# A nanobody against a Cro/Cl family regulator

The surface covered by this nanobody lay mainly on helices near the target's N-terminus, where exposed leucines sat among polar and charged side chains, and it extended toward the C-terminal end of the chain. The target was a Cro/Cl family transcriptional regulator from Burkholderiales, possibly a single domain of the protein.

Target sequence: MDILTYLDTKQLTRSAFASSLGVSPGLVYQWLNGLRPIAPGQCVAIERLTQGAITRRDLRSDWREIWPELAEEKV

Starting nanobody: QVQLVESGGGLVQAGGSLRLSCGASGTSISHFSMGWYRQASGKQRELVASISIRGNPDYADSVKGRFTISRDNAKNTVYLQMNSLKPEDTAVYYCKALGGGYDGIDSYWGQGTQVTVSS

Predicted starting complex, target first:
């Protein structure tokens, strides 16, 4: 799922999510509004934080170029 | 002013199909994460399917393989294709839009459309 749906479903604030990742709430605002791409390291951190509810594939459309190994994880 | 209007609900026999539509006005859905929720009589509203700003879908386990969410940003519309319908799918279906607001998450609900699945 995407970050917006995750935050809404878990009833989490932008600030709480940012604190869990060690980033500013302003950076999360930029992510949610499509103003800044999510850095690859933060995509991994978000996937781990959410226990796979949000995946690296959910966070970047170019994930095949960044993590080509994920294209081989079929089963 | 943002408005979401669901359509396509109705009465259908078990095993049948329906396609729900959610038309938006007052904003472009291109900046919104969209979701379909349902509420059966006497139960809490539950997330059925969501589709990200980029078009990545996610589904509740109870509907995986039977329901398909899609978005058409050019038509400002989100769809829910419901196949292999069961009586347990009987509910009011609601569309929801989620955006990154200034102070948090902006959310908007539709009015709902009734889906009734008869045995």
């Amino acid at each position: 799922m995407d970050i917006l749906t995750y935050l809404d479903t878990k009833q989490l604030t932008r600030s709480a999510f940012a604190s869990s990742l060690g980033v500013s709430p302003g950076l999360v605002y930029q992510w949610l509004n499509g103003l800044r791409p999510i850095a690859p390291g933060q995509c991994v951190a978000i996937e781990r934080l959410t226990q796979g509810a949000i995946t690296r594939r959910d966070l970047r459309s170019d994930w095949r170029e960044i993590w080509p190994e994920l294209a081989e994880e079929k089963v | 002013q943002v408005q979401l209007v669901e359509s396509g609900g109705g009465l259908v026999q078990a095993g049948g199909s329906l396609r729900l539509s959610c038309g938006a006005s007052g904003t472009s859905i291109s900046h919104f994460s969209m979701g379909w929720y349902r509420q059966a009589s006497g139960k809490q509203r539950e997330l059925v399917a969501s589709i990200s700003i980029r078009g990545n879908p996610d589904y509740a386990d109870s509907v995986k393989g039977r329901f398909t969410i899609s978005r058409d940003n050019a038509k400002n519309t989100v769809y829910l294709q419901m196949n292999s319908l069961k009586p347990e799918d009987t509910a009011v279906y609601y569309c929801k839009a989620l955006g990154g607001g200034y102070d948090g998450i902006d959310s908007y609900w539709g009015q709902g459309t009734q889906v009734t699945v008869s045995s």

Residues are numbered sequentially along each chain, without an antibody numbering scheme. All structures and effects described here came from computational prediction, and none was measured. Each round was compared with the working design, the best one up to that point.

## Round 1: G to E at position 100

G100, in the binder's CDR3, only grazed the target's L4 and N33. Replacing it with glutamate left predicted affinity about the same, and glycine was retained. E100 formed a salt bridge with the target's R14 and lay against Y29 and L32, but the backbone hydrogen bond from the binder's G101 to R14 disappeared. Gain and loss may have cancelled.

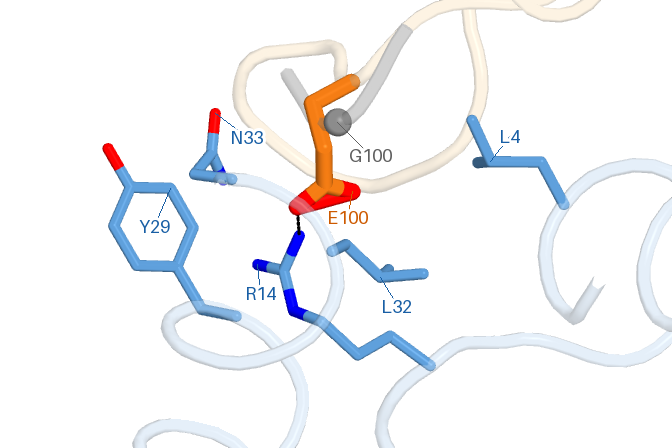
G to E at position 100, with the old residue in gray, the new in orange and the target's L4, R14, Y29, L32 and N33 in blue. Only one of the repeated predictions is pictured each time, with dashes for its possible hydrogen bonds; the text counts only contacts that most of the models share.

## Round 2: S to H at position 33

S33, in CDR1, hydrogen-bonded to the target's D2 and T5 and rested against L4. With histidine here, the predicted effect was strongly negative, so the replacement was dropped. The model could not place the variant reliably. A ring was probably too bulky for a site where a small hydroxyl already reached its partners.

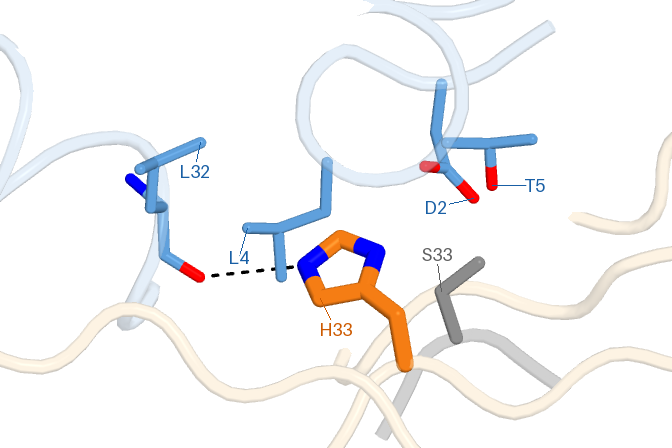
S to H at position 33, with the target's D2, L4, T5 and L32.

## Round 3: S to A at position 33

Alanine removed the hydroxyl that S33 offered to the target's D2 and T5. The variant was expected to be a weaker binder and was set aside. Its placement was again uncertain. Since alanine adds no bulk, the result suggested that the hydrogen bonds themselves mattered.

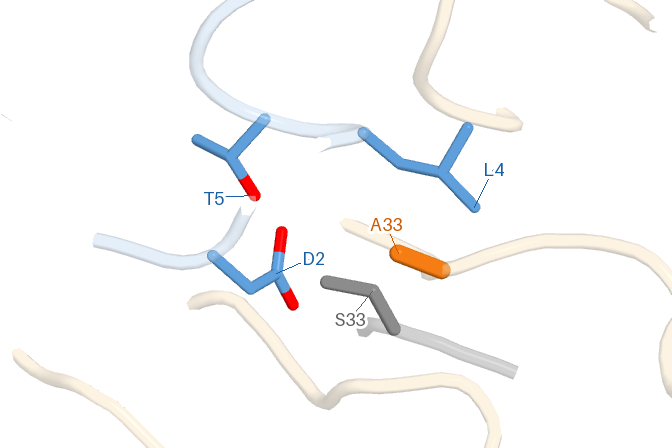
S to A at position 33, with the target's D2, L4 and T5.

## Round 4: G to W at position 101

G101, in CDR3, used its backbone to hydrogen-bond to the target's R14. Predicted affinity was much lower with tryptophan, and glycine stayed. No dependable complex emerged. A large side chain may have disturbed the loop shape that presented this backbone to R14.

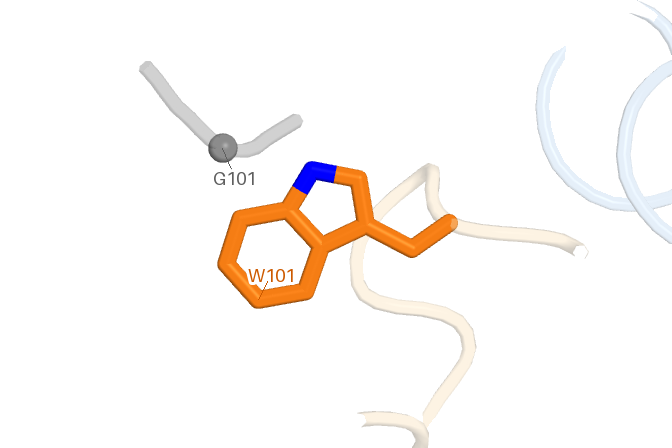
G to W at position 101, overlaid on the earlier design's pose, with no target residue near enough to draw.

## Round 5: G to Y at position 101 and Y to M at position 102

Both original CDR3 residues made backbone hydrogen bonds to the target's R14. The predicted effect of the pair was negative, and neither was kept. The binding geometry was left unresolved. Tyrosine may have repeated the trouble with bulk at 101, but its share could not be separated from methionine's.

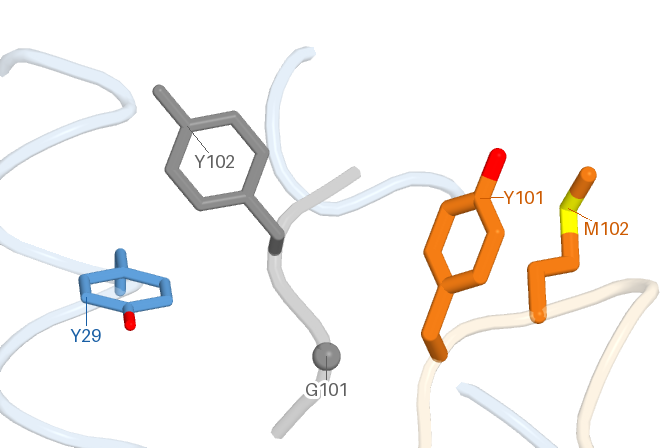
G to Y at position 101 and Y to M at position 102, overlaid on the earlier pose, with the target's Y29.

## Round 6: D to V at position 58 and G to L at position 101

The binder's D58, in CDR2, lay against the target's M1, while G101 bonded to R14. This combination was expected to bind more weakly and was discarded. It had no trustworthy pose. Valine might seem a natural neighbour for methionine, but any benefit could have been hidden by leucine's bulk at 101.

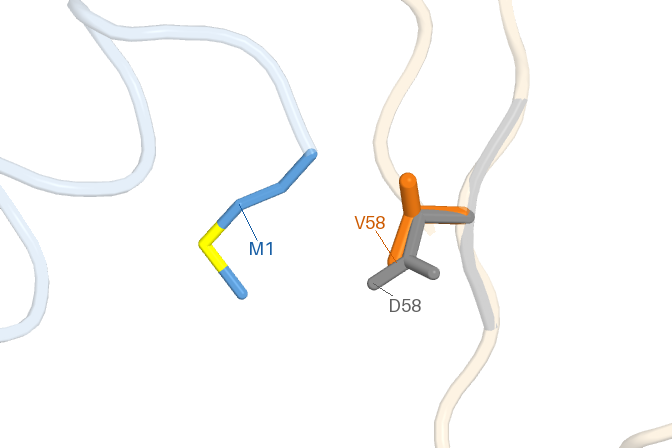
D to V at position 58, overlaid on the earlier pose, with the target's M1.

## Round 7: S to F at position 33 and Y to A at position 102

S33 contacted the target's D2, L4 and T5, and the backbone of Y102 engaged R14. Predicted affinity fell sharply, leaving the working design unchanged. The model found no convincing arrangement. Phenylalanine both added bulk and removed the hydroxyl, a plausible cause, although alanine at 102 may have contributed.

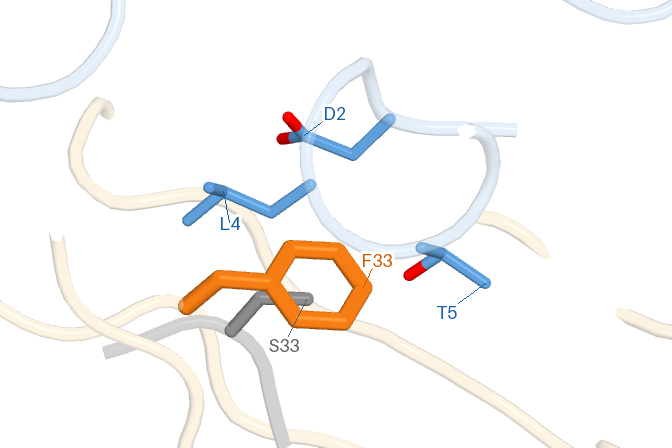
S to F at position 33, with the target's D2, L4 and T5.

## Round 8: L to F at position 98

L98, in CDR3, nestled against the target's L4, T5 and D8. The phenylalanine variant was expected to be a far weaker binder, so leucine remained. No reliable pose was obtained. Both residues are hydrophobic, which suggested a problem of shape: a flat, rigid ring may not fit where branched leucine did.

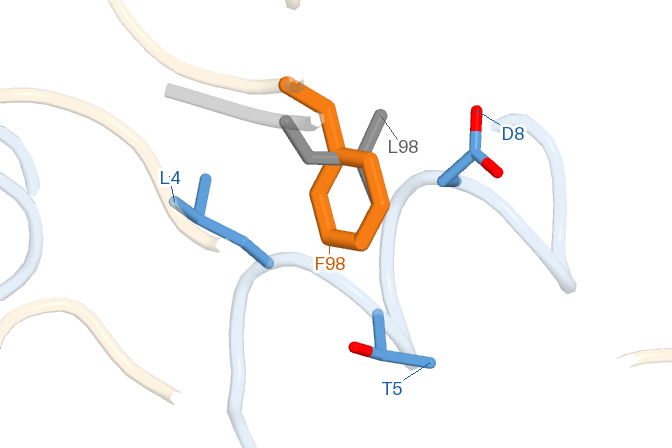
L to F at position 98, with the target's L4, T5 and D8.

## Round 9: G to E at position 100 and Y to E at position 102

G100 lightly brushed the target's L4 and N33, and Y102 made a backbone bond to R14. The predicted effect was roughly neutral, and the pair was not adopted. E100 formed a salt bridge with R14 and touched Y29, and E102 preserved the backbone bond, while the binder's I105 lost contact with the target's L4. The tyrosine ring therefore seemed dispensable here, but extra negative charge near R14 brought no net gain.

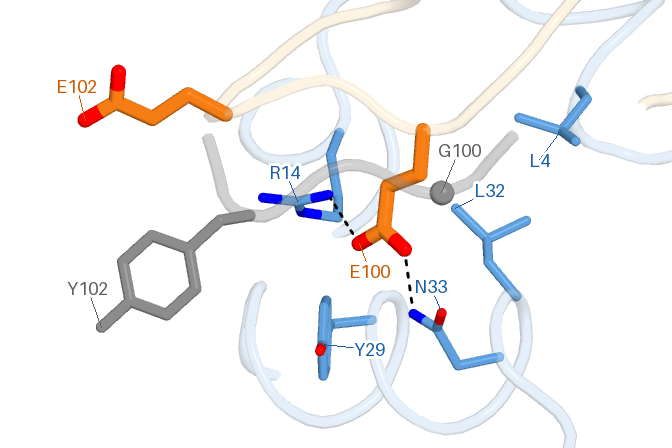
G to E at position 100 and Y to E at position 102, with the target's L4, R14, Y29, L32 and N33.

## Round 10: D to R at position 103

D103, in CDR3, made only glancing contact with the target's R14. Arginine gave higher predicted affinity, and this variant became the working design. R103 was just as marginal to R14, but the binder's N56, in CDR2, gained a hydrogen bond to the backbone of the target's R57. The local contacts did not explain the improvement, which may have been indirect.

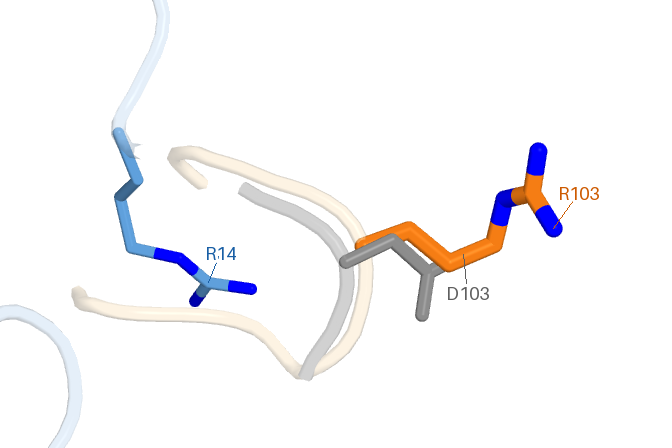
D to R at position 103, with the target's R14.

## Round 11: G to F at position 101

Phenylalanine replaced the glycine whose backbone bonded to the target's R14. The predicted effect was strongly negative, and the working design kept G101. The variant could not be docked with confidence. As with tryptophan, the loop seemed unable to accommodate an aromatic ring here.

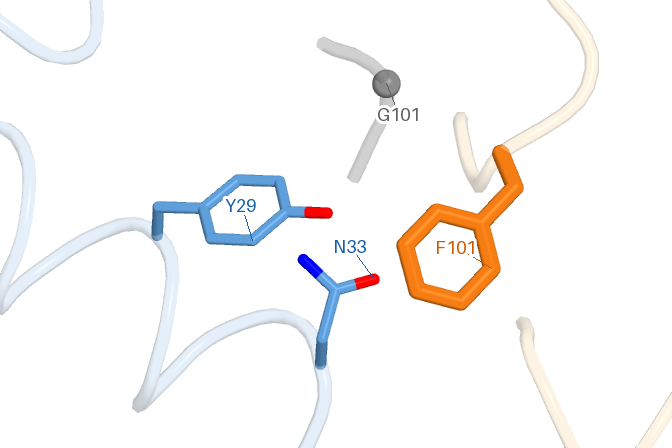
G to F at position 101, overlaid on the earlier pose, with the target's Y29 and N33.

## Round 12: N to Q at position 56 and G to S at position 101

The binder's N56 bonded to the backbone of the target's R57, and G101 to R14. Predicted affinity was lower, and both replacements were dropped. Q56 lost the bond to R57 and barely reached the target's D58, whereas S101 maintained the backbone bond to R14. This pointed toward the longer amide as the cause, though neither replacement was tested alone.

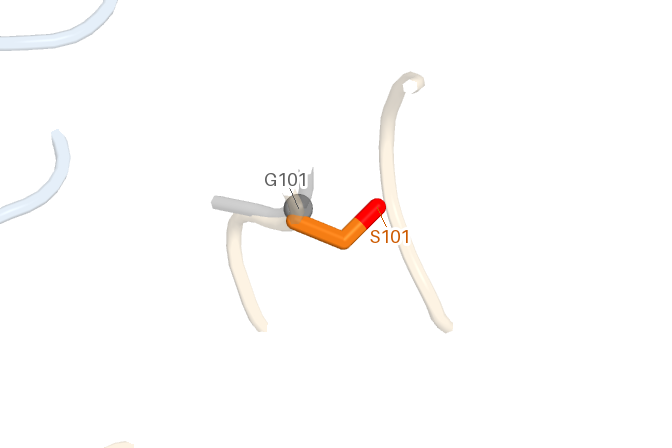
G to S at position 101, with no target residue near enough to draw.

## Round 13: L to P at position 98 and G to Q at position 101

L98 sat against the target's L4, T5 and D8, while G101 engaged R14. A much weaker binder was predicted, and the pair was rejected. No credible pose was found. Either change could have been responsible, since proline shortens the packing side chain and constrains the backbone, and glutamine adds bulk at 101.

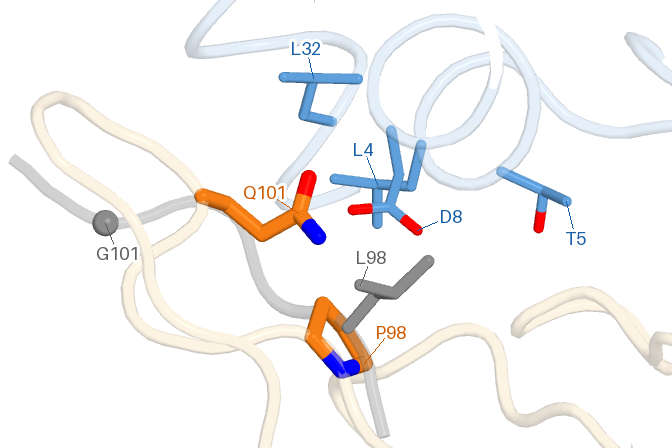
L to P at position 98 and G to Q at position 101, overlaid on the earlier pose, with the target's L4, T5, D8 and L32.

## Round 14: G to W at position 100

In the working design, G100 skimmed the target's L4, Y29 and N33. Tryptophan had a negative predicted effect and was not retained. It packed against the target's R14, Y29 and L32, but the binder's G101 and Y102 lost their backbone bonds to R14, and S33 lost its bond to T5. The added packing apparently did not repay those losses.

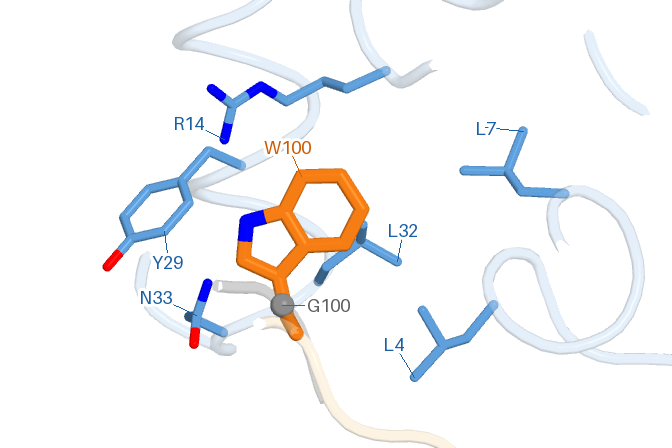
G to W at position 100, with the target's L4, L7, R14, Y29, L32 and N33.

## Round 15: N to R at position 56

The binder's N56 hydrogen-bonded to the backbone of the target's R57. With arginine, the variant was expected to be a stronger binder, and it took over as the working design, retaining R103. R56 lay along the target's R57 and D58 and formed a salt bridge with D58. That attraction, unavailable to neutral glutamine, probably outweighed repulsion from R57.

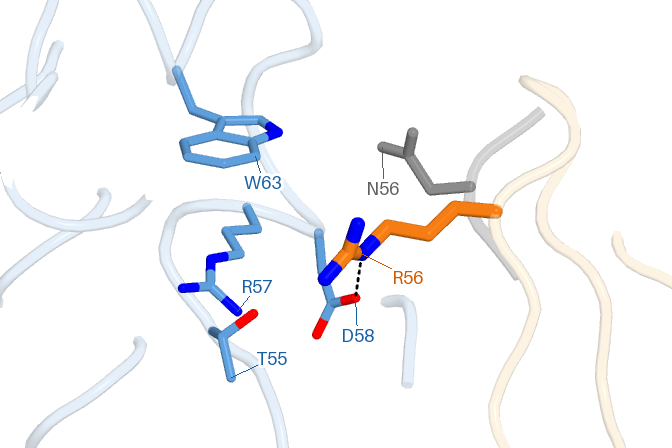
N to R at position 56, with the target's T55, R57, D58 and W63.

## Round 16: G to S at position 100

The backbone of G100 now hydrogen-bonded to the target's N33. Serine made predicted affinity much lower, so the working design stood. S100 touched the target's L32, and the binder's framework residues Y37 and L47 gained contacts with the target's D8 and T9, respectively. However, the bonds from G101 and Y102 to R14 and from S33 to T5 vanished, as with tryptophan. The binder appeared to have shifted on the target.

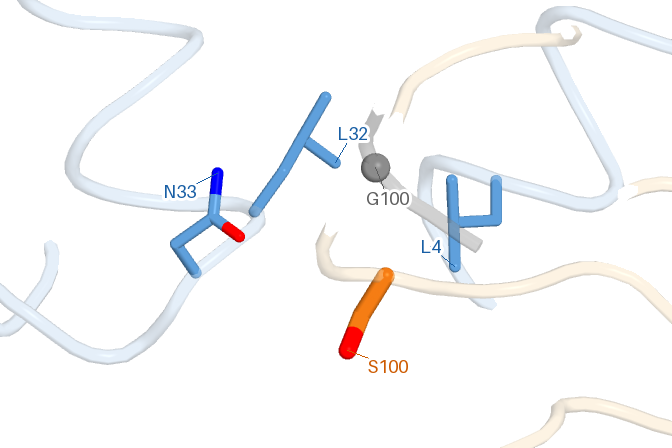
G to S at position 100, with the target's L4, L32 and N33.

## Round 17: G to S at positions 100 and 101

These adjacent glycines made backbone bonds to the target's N33 and R14, respectively. The predicted effect of replacing both was positive, and the pair entered the working design. S100 hydrogen-bonded to the target's R14 and N33 and packed against L32, while S101 and Y102 kept their backbone bonds to R14. Because S100 alone had been so unfavorable, S101 probably supported a loop shape in which S100 could add contacts without displacing others.

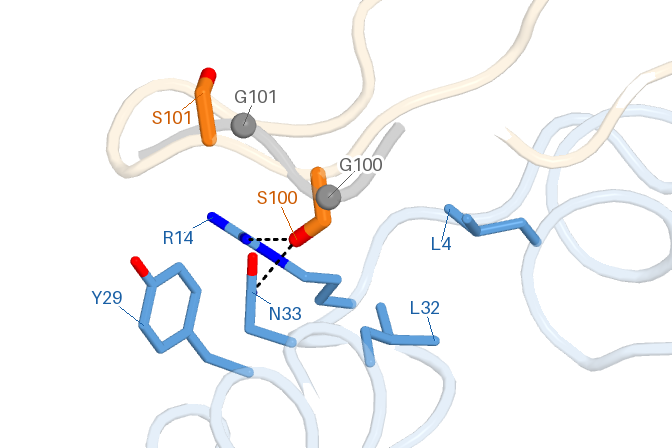
G to S at positions 100 and 101, with the target's L4, R14, Y29, L32 and N33.

## The final design

The design from round 17 was the best overall, carrying R56, S100, S101 and R103. Its predicted affinity was much higher than that of the starting nanobody, and its interface was modelled with confidence.

Final sequence: QVQLVESGGGLVQAGGSLRLSCGASGTSISHFSMGWYRQASGKQRELVASISIRGRPDYADSVKGRFTISRDNAKNTVYLQMNSLKPEDTAVYYCKALGSSYRGIDSYWGQGTQVTVSS

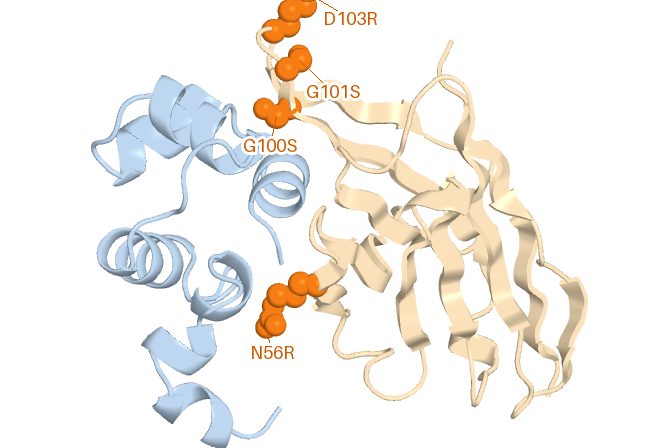
The final complex, with the target in pale blue, the binder in pale orange and side chains that differ from the start as orange spheres.

## What this target wants from a binder

Around the target's N-terminal helix, the predictions favored a small hydroxyl at binder position 33 for D2 and T5, and leucine at 98 against L4, T5 and D8. The binder's K96 formed a salt bridge with the target's D8, I105 covered L4 and L7, and S52 and R54 added CDR2 contacts, but these positions were never varied.

At the target's R14, the predictions favored backbone hydrogen bonds from binder positions 101 and 102, with serines introduced together at 100 and 101. Arginine was preferred at 56, where it reached the target's D58, and at 103, for reasons that remained unclear.

The predictions argued against rings or loss of the hydroxyl at 33, phenylalanine at 98, bulky side chains at 101, and tryptophan or a lone serine at 100. New contacts from position 100 were favored only when the existing hydrogen bonds to the target's R14 and T5 survived.